Interviewer: The target is HolC, the chi subunit of DNA polymerase III from Nitrosococcus oceani: MTKVDFYLLTSRQPQASKRFTCKLIEKVYRLGHQVYIQVEDQAQAQEMDDLLWTFRQGSFVPHALVNSEEATGTPVLIGYDGEPGGKLELLINLGAEVPAFFSRFQRVAEVIGPDETHRHAGRQRYRYYRDHGCSLETHELNF

The starting binder is: DRRAYKEFEEELLRIVREAIQNFPPFMSEEAFETQLKKKLQRRLPKNSDVVEELVEKIAEVVKEVYRRQ

Structure prediction before any mutation:
């Protein structure tokens, strides 16, 4: 049974959701788990790739685009238009819709910004997971 | 200047410590070195030979620490 966590953020800063996502990825990586990050397109994938190198001074989170040569054996993968990769432990969904492959993962994380458009879309994805029998938790954060 | 050099050394030490603590056993040594090189090259001046040697030394230290655990 896939477990789904919704992280509801309050910050309206442009990169807040992506910065939170980087911190979540780092935490999970330090626990020895693999992460697959679903984004919407190549531009978002590149933005996430760059941010993982720079989001915290002294961080070192090995990561790669799923279709790159570096993907094999890399614990954190980023994709947007293909099949997932890695051990399928945690999916972080940054896209507008729930990926068709979500149920292949042990856990899913949804990161929702404070604006109404994102909250509305987030409620639609929440209902989708609920209707598919997922275990759901919601975390309201001062982030 | 001396403050900038100290801050750079402290960041480098944090990167090394992170790598030592979290070296993924399923990641090949070559892939790990490539990733470490990418991180260090974003912080170091453009001295590719120095970065390459530093990556190799750090990777060897990390592997040795991992094997002893």
């Amino acid at each position: 049974m896939t477990k789904v966590d919704f992280y509801l953020l309050t910050s309206r800063q442009p990169q807040a959701s992506k910065r939170f996502t980087c911190k979540l990825i780092e935490k999970v990586y330090r626990l020895g788990h693999q992460v697959y990050i679903q984004v919407e397109d190549q531009a978002q994938a590149q933005e996430m790739d760059d941010l993982l190198w720079t989001f915290r001074q002294g961080s070192f989170v090995p990561h790669a685009l799923v279709n790159s040569e570096e993907a094999t054996g890399t614990p954190v993968l980023i994709g947007y238009d293909g099949e997932p990769g890695g051990k399928l432990e945690l999916l972080i969904n940054l896209g507008a819709e729930v990926p068709a492959f979500f149920s292949r993962f042990q856990r899913v994380a949804e990161v929702i910004g404070p604006d109404e458009t994102h909250r509305h879309a987030g409620r639609q994805r929440y209902r989708y997971y609920r209707d598919h029998g997922c275990s759901l938790e919601t975390h309201e954060l001062n982030f | 200047d001396r403050r900038a050099y100290k801050e750079f050394e402290e960041e480098l030490l944090r990167i090394v410590r992170e790598a030592i603590q979290n070296f993924p056993p399923f990641m090949s040594e070559e892939a790990f070195e490539t990733q470490l090189k990418k991180k260090l090259q974003r912080r170091l001046p453009k001295n590719s030979d120095v970065v390459e040697e530093l990556v190799e030394k750090i990777a060897e230290v990390v592997k040795e620490v991992y094997r002893r655990q």

Designer: Every structure and change in binding here is computed, not measured.

Interviewer: The first round makes two binder swaps, R14→Y and L36→W. What happens?

Designer: R14, in the first helix, only grazes the target's Q57 and G58, while L36, in the second, rests against its F60. The variant is a far poorer predicted binder, with no reliable pose. Tryptophan may be too bulky beside F60, but either swap could be responsible.

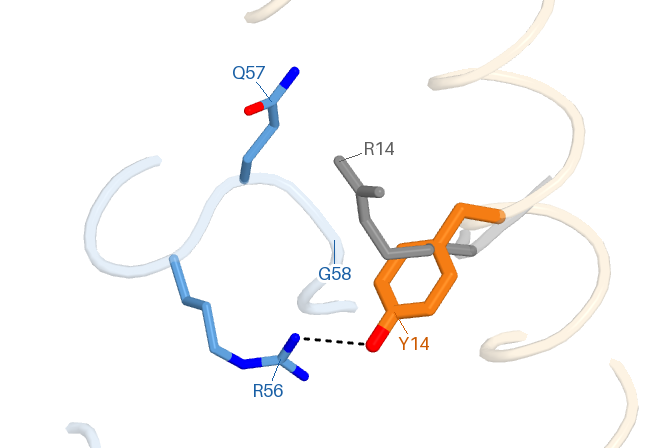
R14→Y near the target's R56, Q57 and G58, with the old side chain gray, the new one orange and target residues blue. Dashes in these pictures mark polar contacts in a single prediction; the description keeps to bonds found in a majority of the models.

Interviewer: What about Q35→R with K38→L, in the binder's second helix?

Designer: Q35 lies against the target's W53, F60 and P62 and hydrogen-bonds to its H63 backbone. K38 touches the target's W53 and forms a salt bridge with its E70. Predicted affinity is much lower, and the model finds no convincing arrangement. Putting a charge among those rings while removing a salt bridge could explain it.

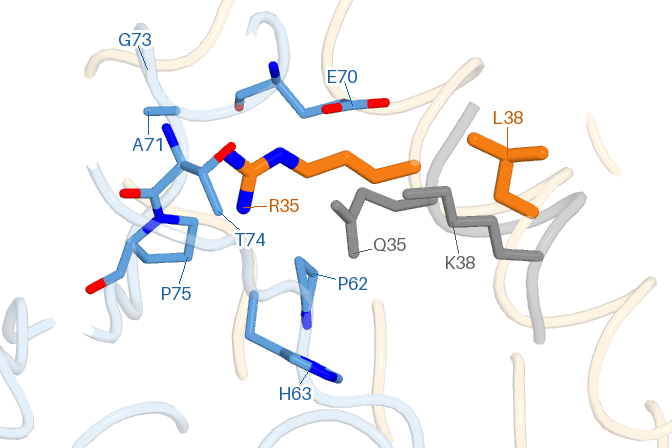
Q35→R and K38→L laid onto the earlier pose, near the target's P62, H63 and E70.

Interviewer: Next come E18→D and A31→L in the binder.

Designer: E18, in the first helix, pairs with the target's R30 and R56 and touches F60, but sits near the like-charged E26. A31, in the second, has no consistent partner. The modelled interface improves, and both swaps are kept. D18 retains the R30 salt bridge, while L31 reaches the target's E70, G73 and T74. That added packing plausibly helps, though neither swap is tested alone.

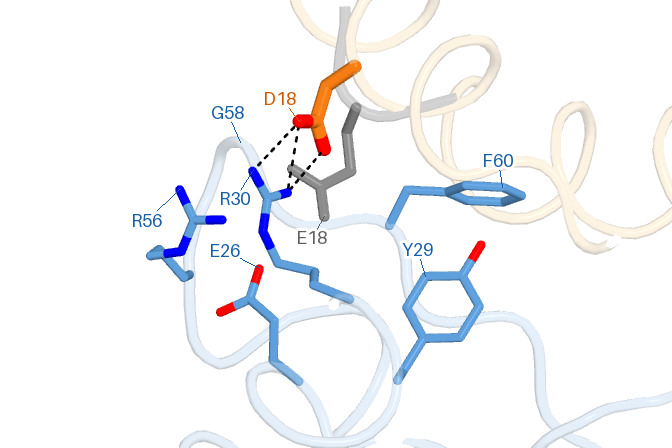
E18→D with the target's E26, R30, R56 and F60.

Interviewer: And N22→Q, at the end of the binder's first helix?

Designer: N22 nestles against the target's Y29 and R30, with a backbone hydrogen bond to Y29. By the model, the variant is far less likely to bind than the best design so far. Q22 only brushes R30, and the binder loses both D18's salt bridge and F26's contact with the target's G73. One extra methylene seems to upset the local fit.

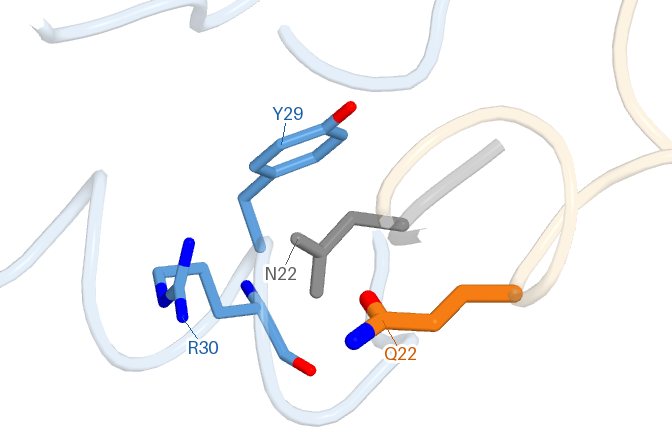
N22→Q beside the target's Y29 and R30.

Interviewer: Suppose the binder takes Q35→E and K39→E.

Designer: Q35 has its earlier contacts, plus a hydrogen bond to the target's E70. K39, a turn along, lies against the target's W53 and F60 and hydrogen-bonds to the backbone of W53, R56, Q57 and S59. The modelled interface deteriorates sharply, leaving no dependable pose. Glutamate cannot donate hydrogen bonds to backbone carbonyls, and at 35 it may also be repelled by E70.

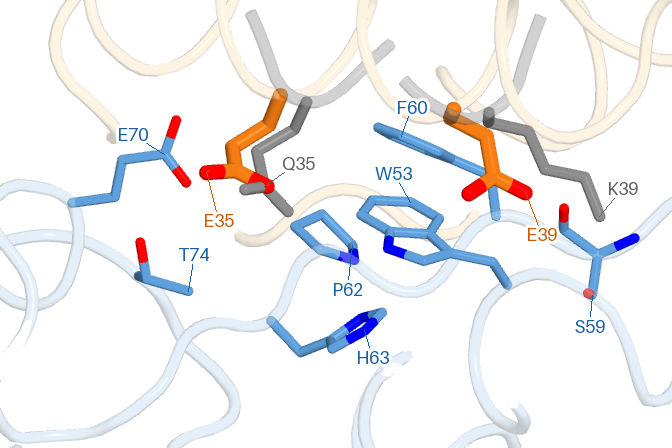
Q35→E and K39→E laid onto the earlier pose, near the target's W53, S59, F60 and E70.

Interviewer: How does the binder fare with K39→L alone?

Designer: This replaces the lysine that both packs against the target's rings and bonds to its backbone. Predicted affinity falls steeply. L39 still touches W53 and F60 but makes no hydrogen bonds. The binder's R43 picks up bonds to the target's W53 and R56 backbone, apparently without compensating. I infer that lysine's charged tip matters as well as its greasy stem.

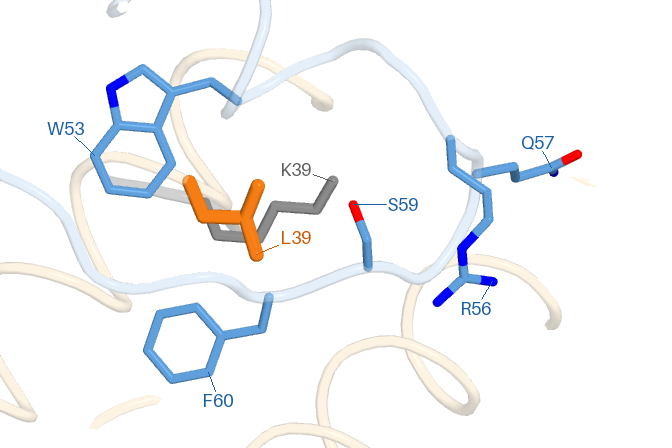
K39→L among the target's W53, R56, Q57, S59 and F60.

Interviewer: Further along that helix, what does R43→L do?

Designer: R43 simply leans on the target's Q57. The result is a better predicted binder, so the swap carries forward. L43 keeps that contact, the binder's E11 gains a hydrogen bond to the target's G58 backbone, and its R42 now meets the target's T54. Packing seems sufficient here, and leucine may let the neighbors settle more closely.

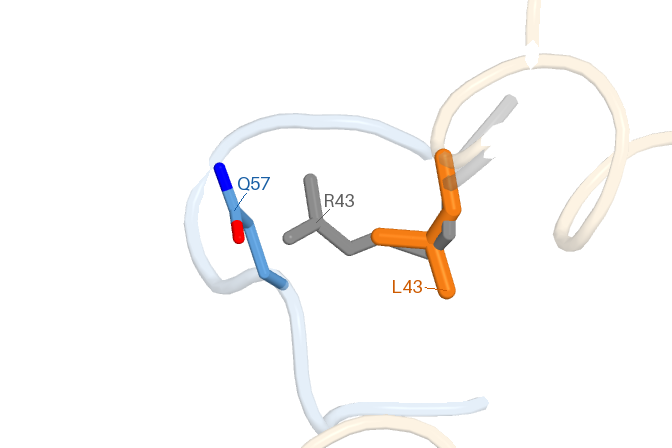
R43→L beside the target's Q57.

Interviewer: With that in place, what about N22→Q again?

Designer: The binder's N22 still sits against the target's Y29 and R30. The modelled interface deteriorates greatly. Q22 keeps the Y29 bond and adds others to the target's R30 and the G58 and F60 backbone, but the binder's E11 and I15 lose contacts at G58. The longer side chain may gain its bonds by displacing the helix.

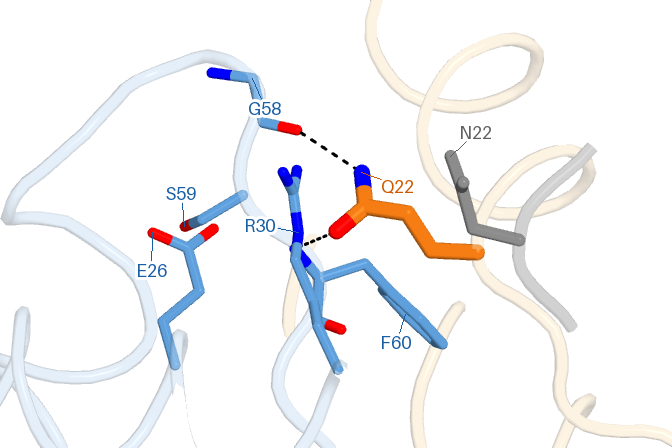
N22→Q with the old binder laid onto the new pose, near the target's R30, G58 and F60.

Interviewer: And the binder's Q35→E by itself?

Designer: Q35 rests on the target's W53, F60 and P62 and bonds to the H63 backbone. Binding becomes much less likely by the model, which settles on no trustworthy pose. The two side chains are nearly the same shape, so the likely cost is burying a negative charge and losing a hydrogen-bond donor.

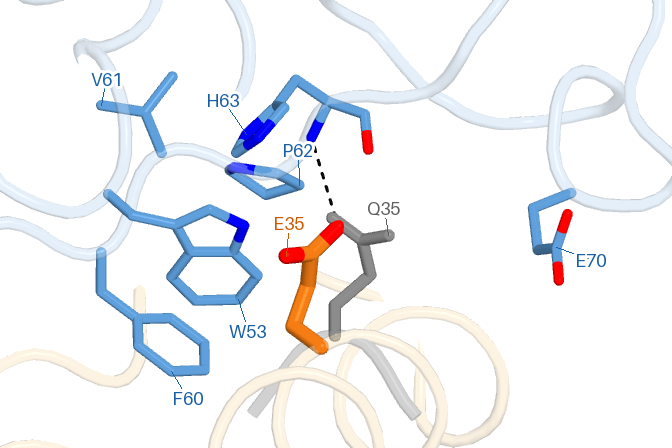
Q35→E among the target's W53, F60, P62, H63 and E70.

Interviewer: What if both binder lysines change, K38→Q and K39→Q?

Designer: K38 pairs with the target's E70, K39 bonds to the backbone around its R56, and both touch its W53. This is a much poorer predicted binder, with no credible placement. Glutamine is shorter and neutral, so it probably cannot stand in for lysine, though the two effects aren't separable.

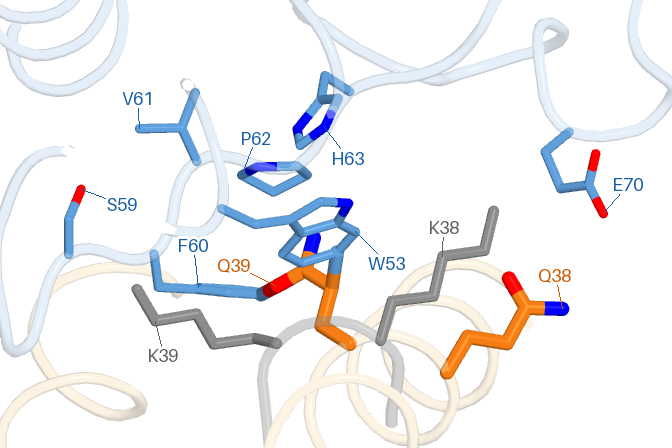
K38→Q and K39→Q near the target's W53, S59, F60 and E70.

Interviewer: How about N22→P in the binder?

Designer: That replaces the asparagine contacting the target's Y29 and R30. Predicted affinity is lower. P22 holds no lasting contact, and the binder's P24 leaves the target's P75. Proline lacks a backbone NH and restricts the chain, so it may reshape the entry to the loop.

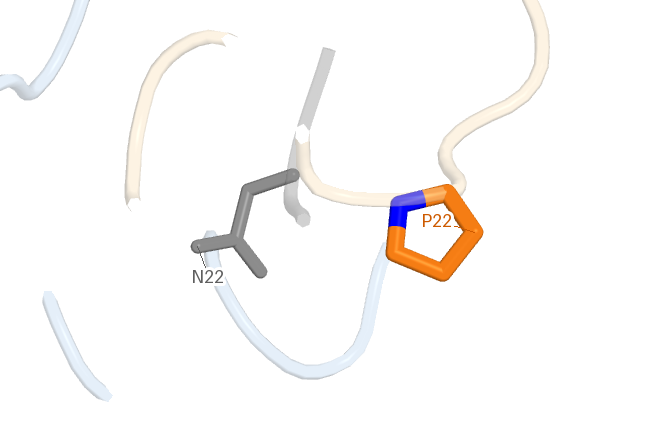
N22→P with the old binder laid onto the new pose and no target residue close enough to draw.

Interviewer: In the binder's loop, what comes of P24→E?

Designer: P24 sits against the target's P75. The modelled interface deteriorates markedly. E24 finds no stable partner, and the distant E11 of the binder loses contacts with the target's Q57 and G58. Proline's rigid ring may help position the whole binder.

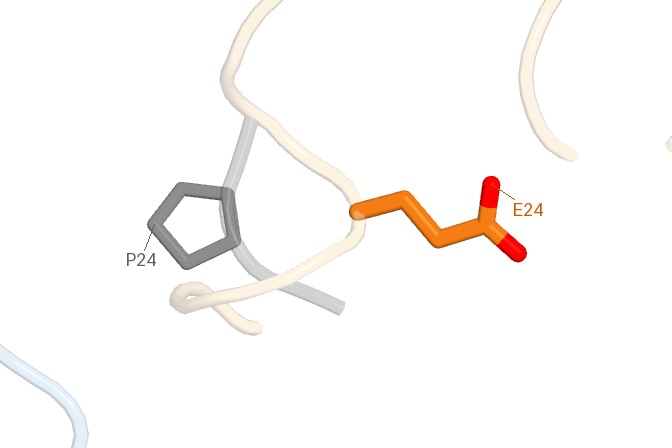
P24→E with the old binder laid onto the new pose and no target residue close enough to draw.

Interviewer: Now the binder gets K38→R and K39→R.

Designer: The lysines supply the salt bridge to the target's E70 and the bonds to its backbone around R56. The variant is far less likely to bind, by the model. The pose shifts, and R38 pairs with the target's D49, while R39 touches W53 and F60 without lysine's hydrogen bonds. Positive charge alone appears insufficient, perhaps because arginine's broad tip doesn't fit at 39.

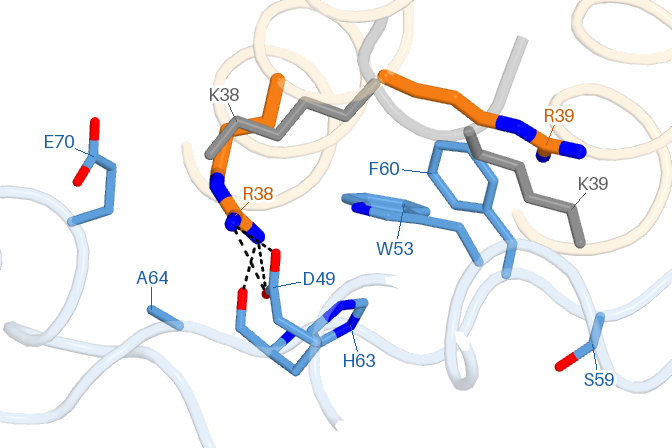
K38→R and K39→R near the target's D49, W53, F60 and E70.

Interviewer: What about the binder swaps P24→L and F32→M?

Designer: P24 meets the target's P75, and F32, in the second helix, meets its F60. Predicted affinity drops a long way. M32 still reaches F60, but L24 has no steady partner, and the binder shifts. That echoes P24→E, although losing the aromatic ring could contribute too.

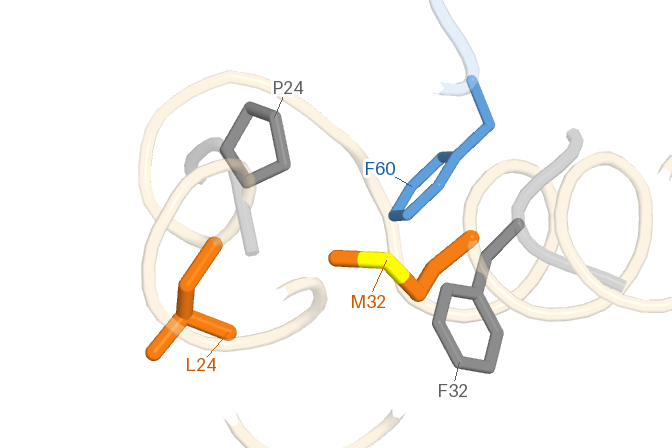
P24→L and F32→M with the old binder laid onto the new pose, showing the target's F60.

Interviewer: And Q35→M together with K39→L?

Designer: Both of these binder residues touch the target's W53 and F60 and bond to its backbone. The pair makes a poorer predicted binder. M35 spreads across the target's W53, F60, P62 and E70, while L39 again packs without hydrogen bonding. The drop is smaller than with K39→L alone, hinting that methionine suits 35, but the parent designs differ.

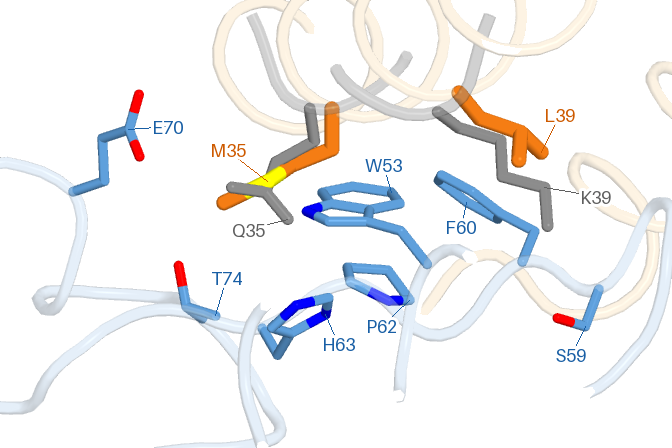
Q35→M and K39→L near the target's W53, S59, F60 and P62.

Interviewer: In the binder's first helix, what does E11→Y do?

Designer: E11 touches the target's Q57 and G58 and bonds to the G58 backbone. Predicted affinity is essentially unchanged, so E11 stays. Y11 keeps the packing without the hydrogen bond, suggesting that this bond is dispensable or that the ring makes up for it.

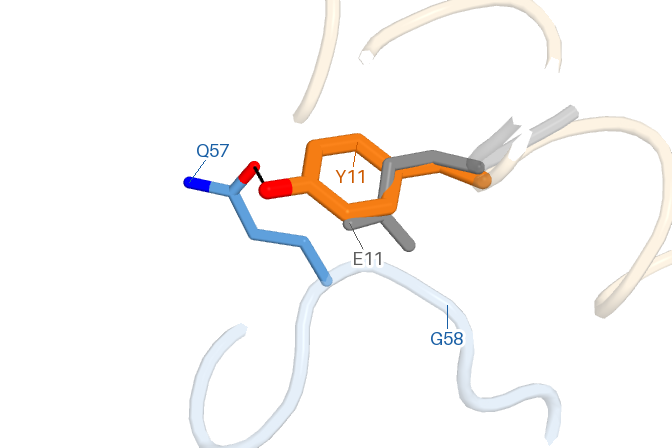
E11→Y beside the target's Q57 and G58.

Interviewer: Next, the binder takes F8→I and Q35→L.

Designer: F8, in the first helix, has no regular target contact. Q35 lies on the target's W53, F60 and P62 and bonds to the H63 backbone. The modelled interface improves, and both swaps join the best design so far. I8 also stays clear of the target, while L35 keeps the ring contacts and adds the target's E70 and T74. The H63 bond goes, as does the salt bridge from the binder's K38. Hydrophobic filling probably outweighs those losses, though I8 could help indirectly.

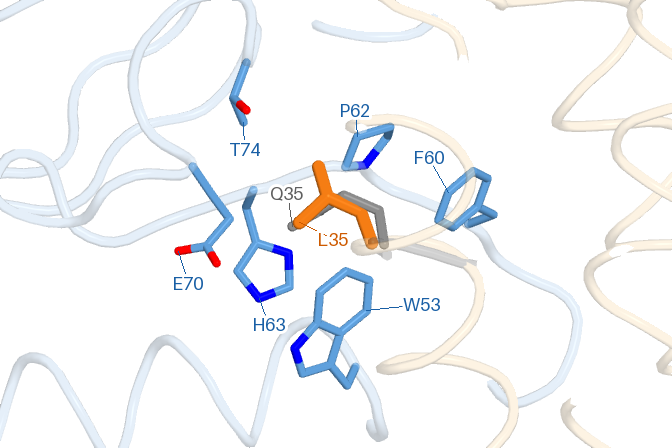
Q35→L among the target's W53, F60, P62, E70 and T74.

Interviewer: From there, what about N22→Q with P24→L?

Designer: The binder's N22 contacts the target's Y29 and R30, and its P24 the target's P75. By the model, binding is much less likely. Q22 bonds to the target's R56 instead, and L24 has no consistent contact. Both positions have resisted change before, so either could be the cause.

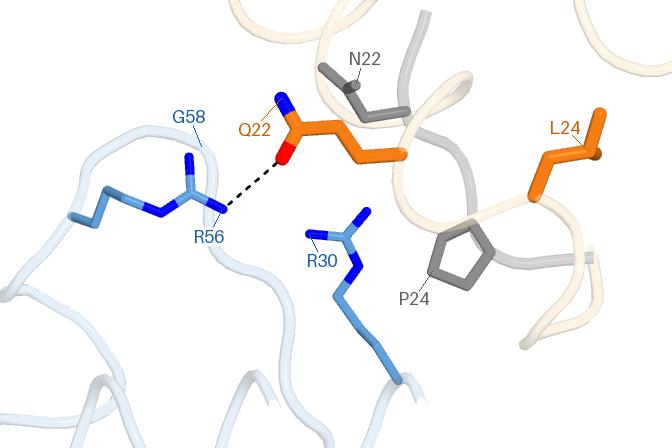
N22→Q and P24→L with the old binder laid onto the new pose, near the target's R30, R56 and G58.

Interviewer: And N22→Q with L36→I?

Designer: The binder's N22 adjoins the target's Y29 and R30, while L36 touches its F60. Predicted affinity is far lower. I36 keeps that contact. Q22 retains the Y29 bond but reaches to the target's G58 and F60 backbone, and the binder's E11 and R14 lose contacts at G58. This resembles N22→Q alone, so isoleucine needn't be the cause.

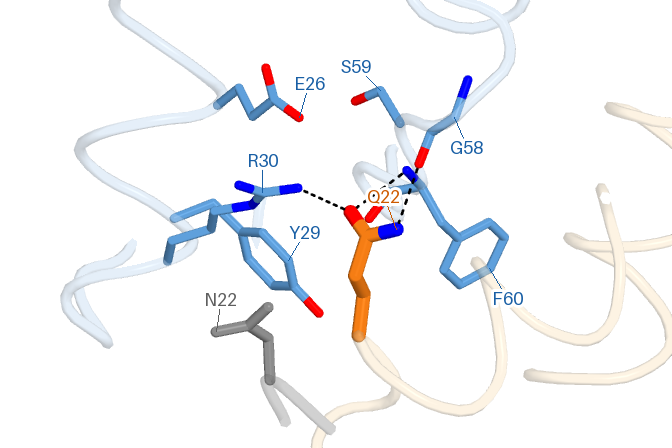
N22→Q near the target's Y29, R30, G58, S59 and F60.

Interviewer: Which design comes out best overall?

Designer: The one carrying F8→I, E18→D, A31→L, Q35→L and R43→L. It is a far better predicted binder than the start, with a confidently modelled interface: DRRAYKEIEEELLRIVRDAIQNFPPFMSEELFETLLKKKLQRLLPKNSDVVEELVEKIAEVVKEVYRRQ

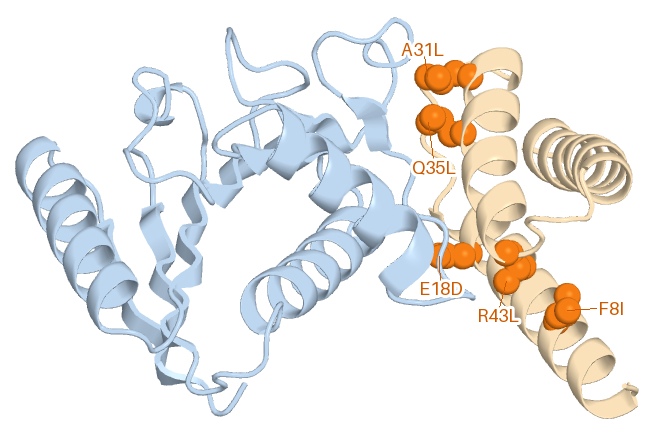
The final complex, with the target pale blue, the binder pale orange and the changed side chains as orange spheres.

Interviewer: So what does this target want from a binder?

Designer: The predictions favor hydrophobic cover over the target's W53, F60 and P62, supplied by the binder's A19, M27, F32, L35 and L36, with L31 extending it toward the target's T74. Within that patch they favor lysine at binder position 39, whose stem packs while its tip bonds to the target's backbone.

Around it, they favor the binder's compact N22 against the target's Y29 and R30, and rigid P24 against its P75. Salt bridges persist from the binder's D18 to the target's R30 and from its R42 to the target's D50. Leucine suffices at binder position 43, and 11 tolerates tyrosine.

The changes to avoid, by the model, are a charge at 35 and any of the tested replacements for the binder's N22, P24 or K39, even ones as similar as glutamine for asparagine.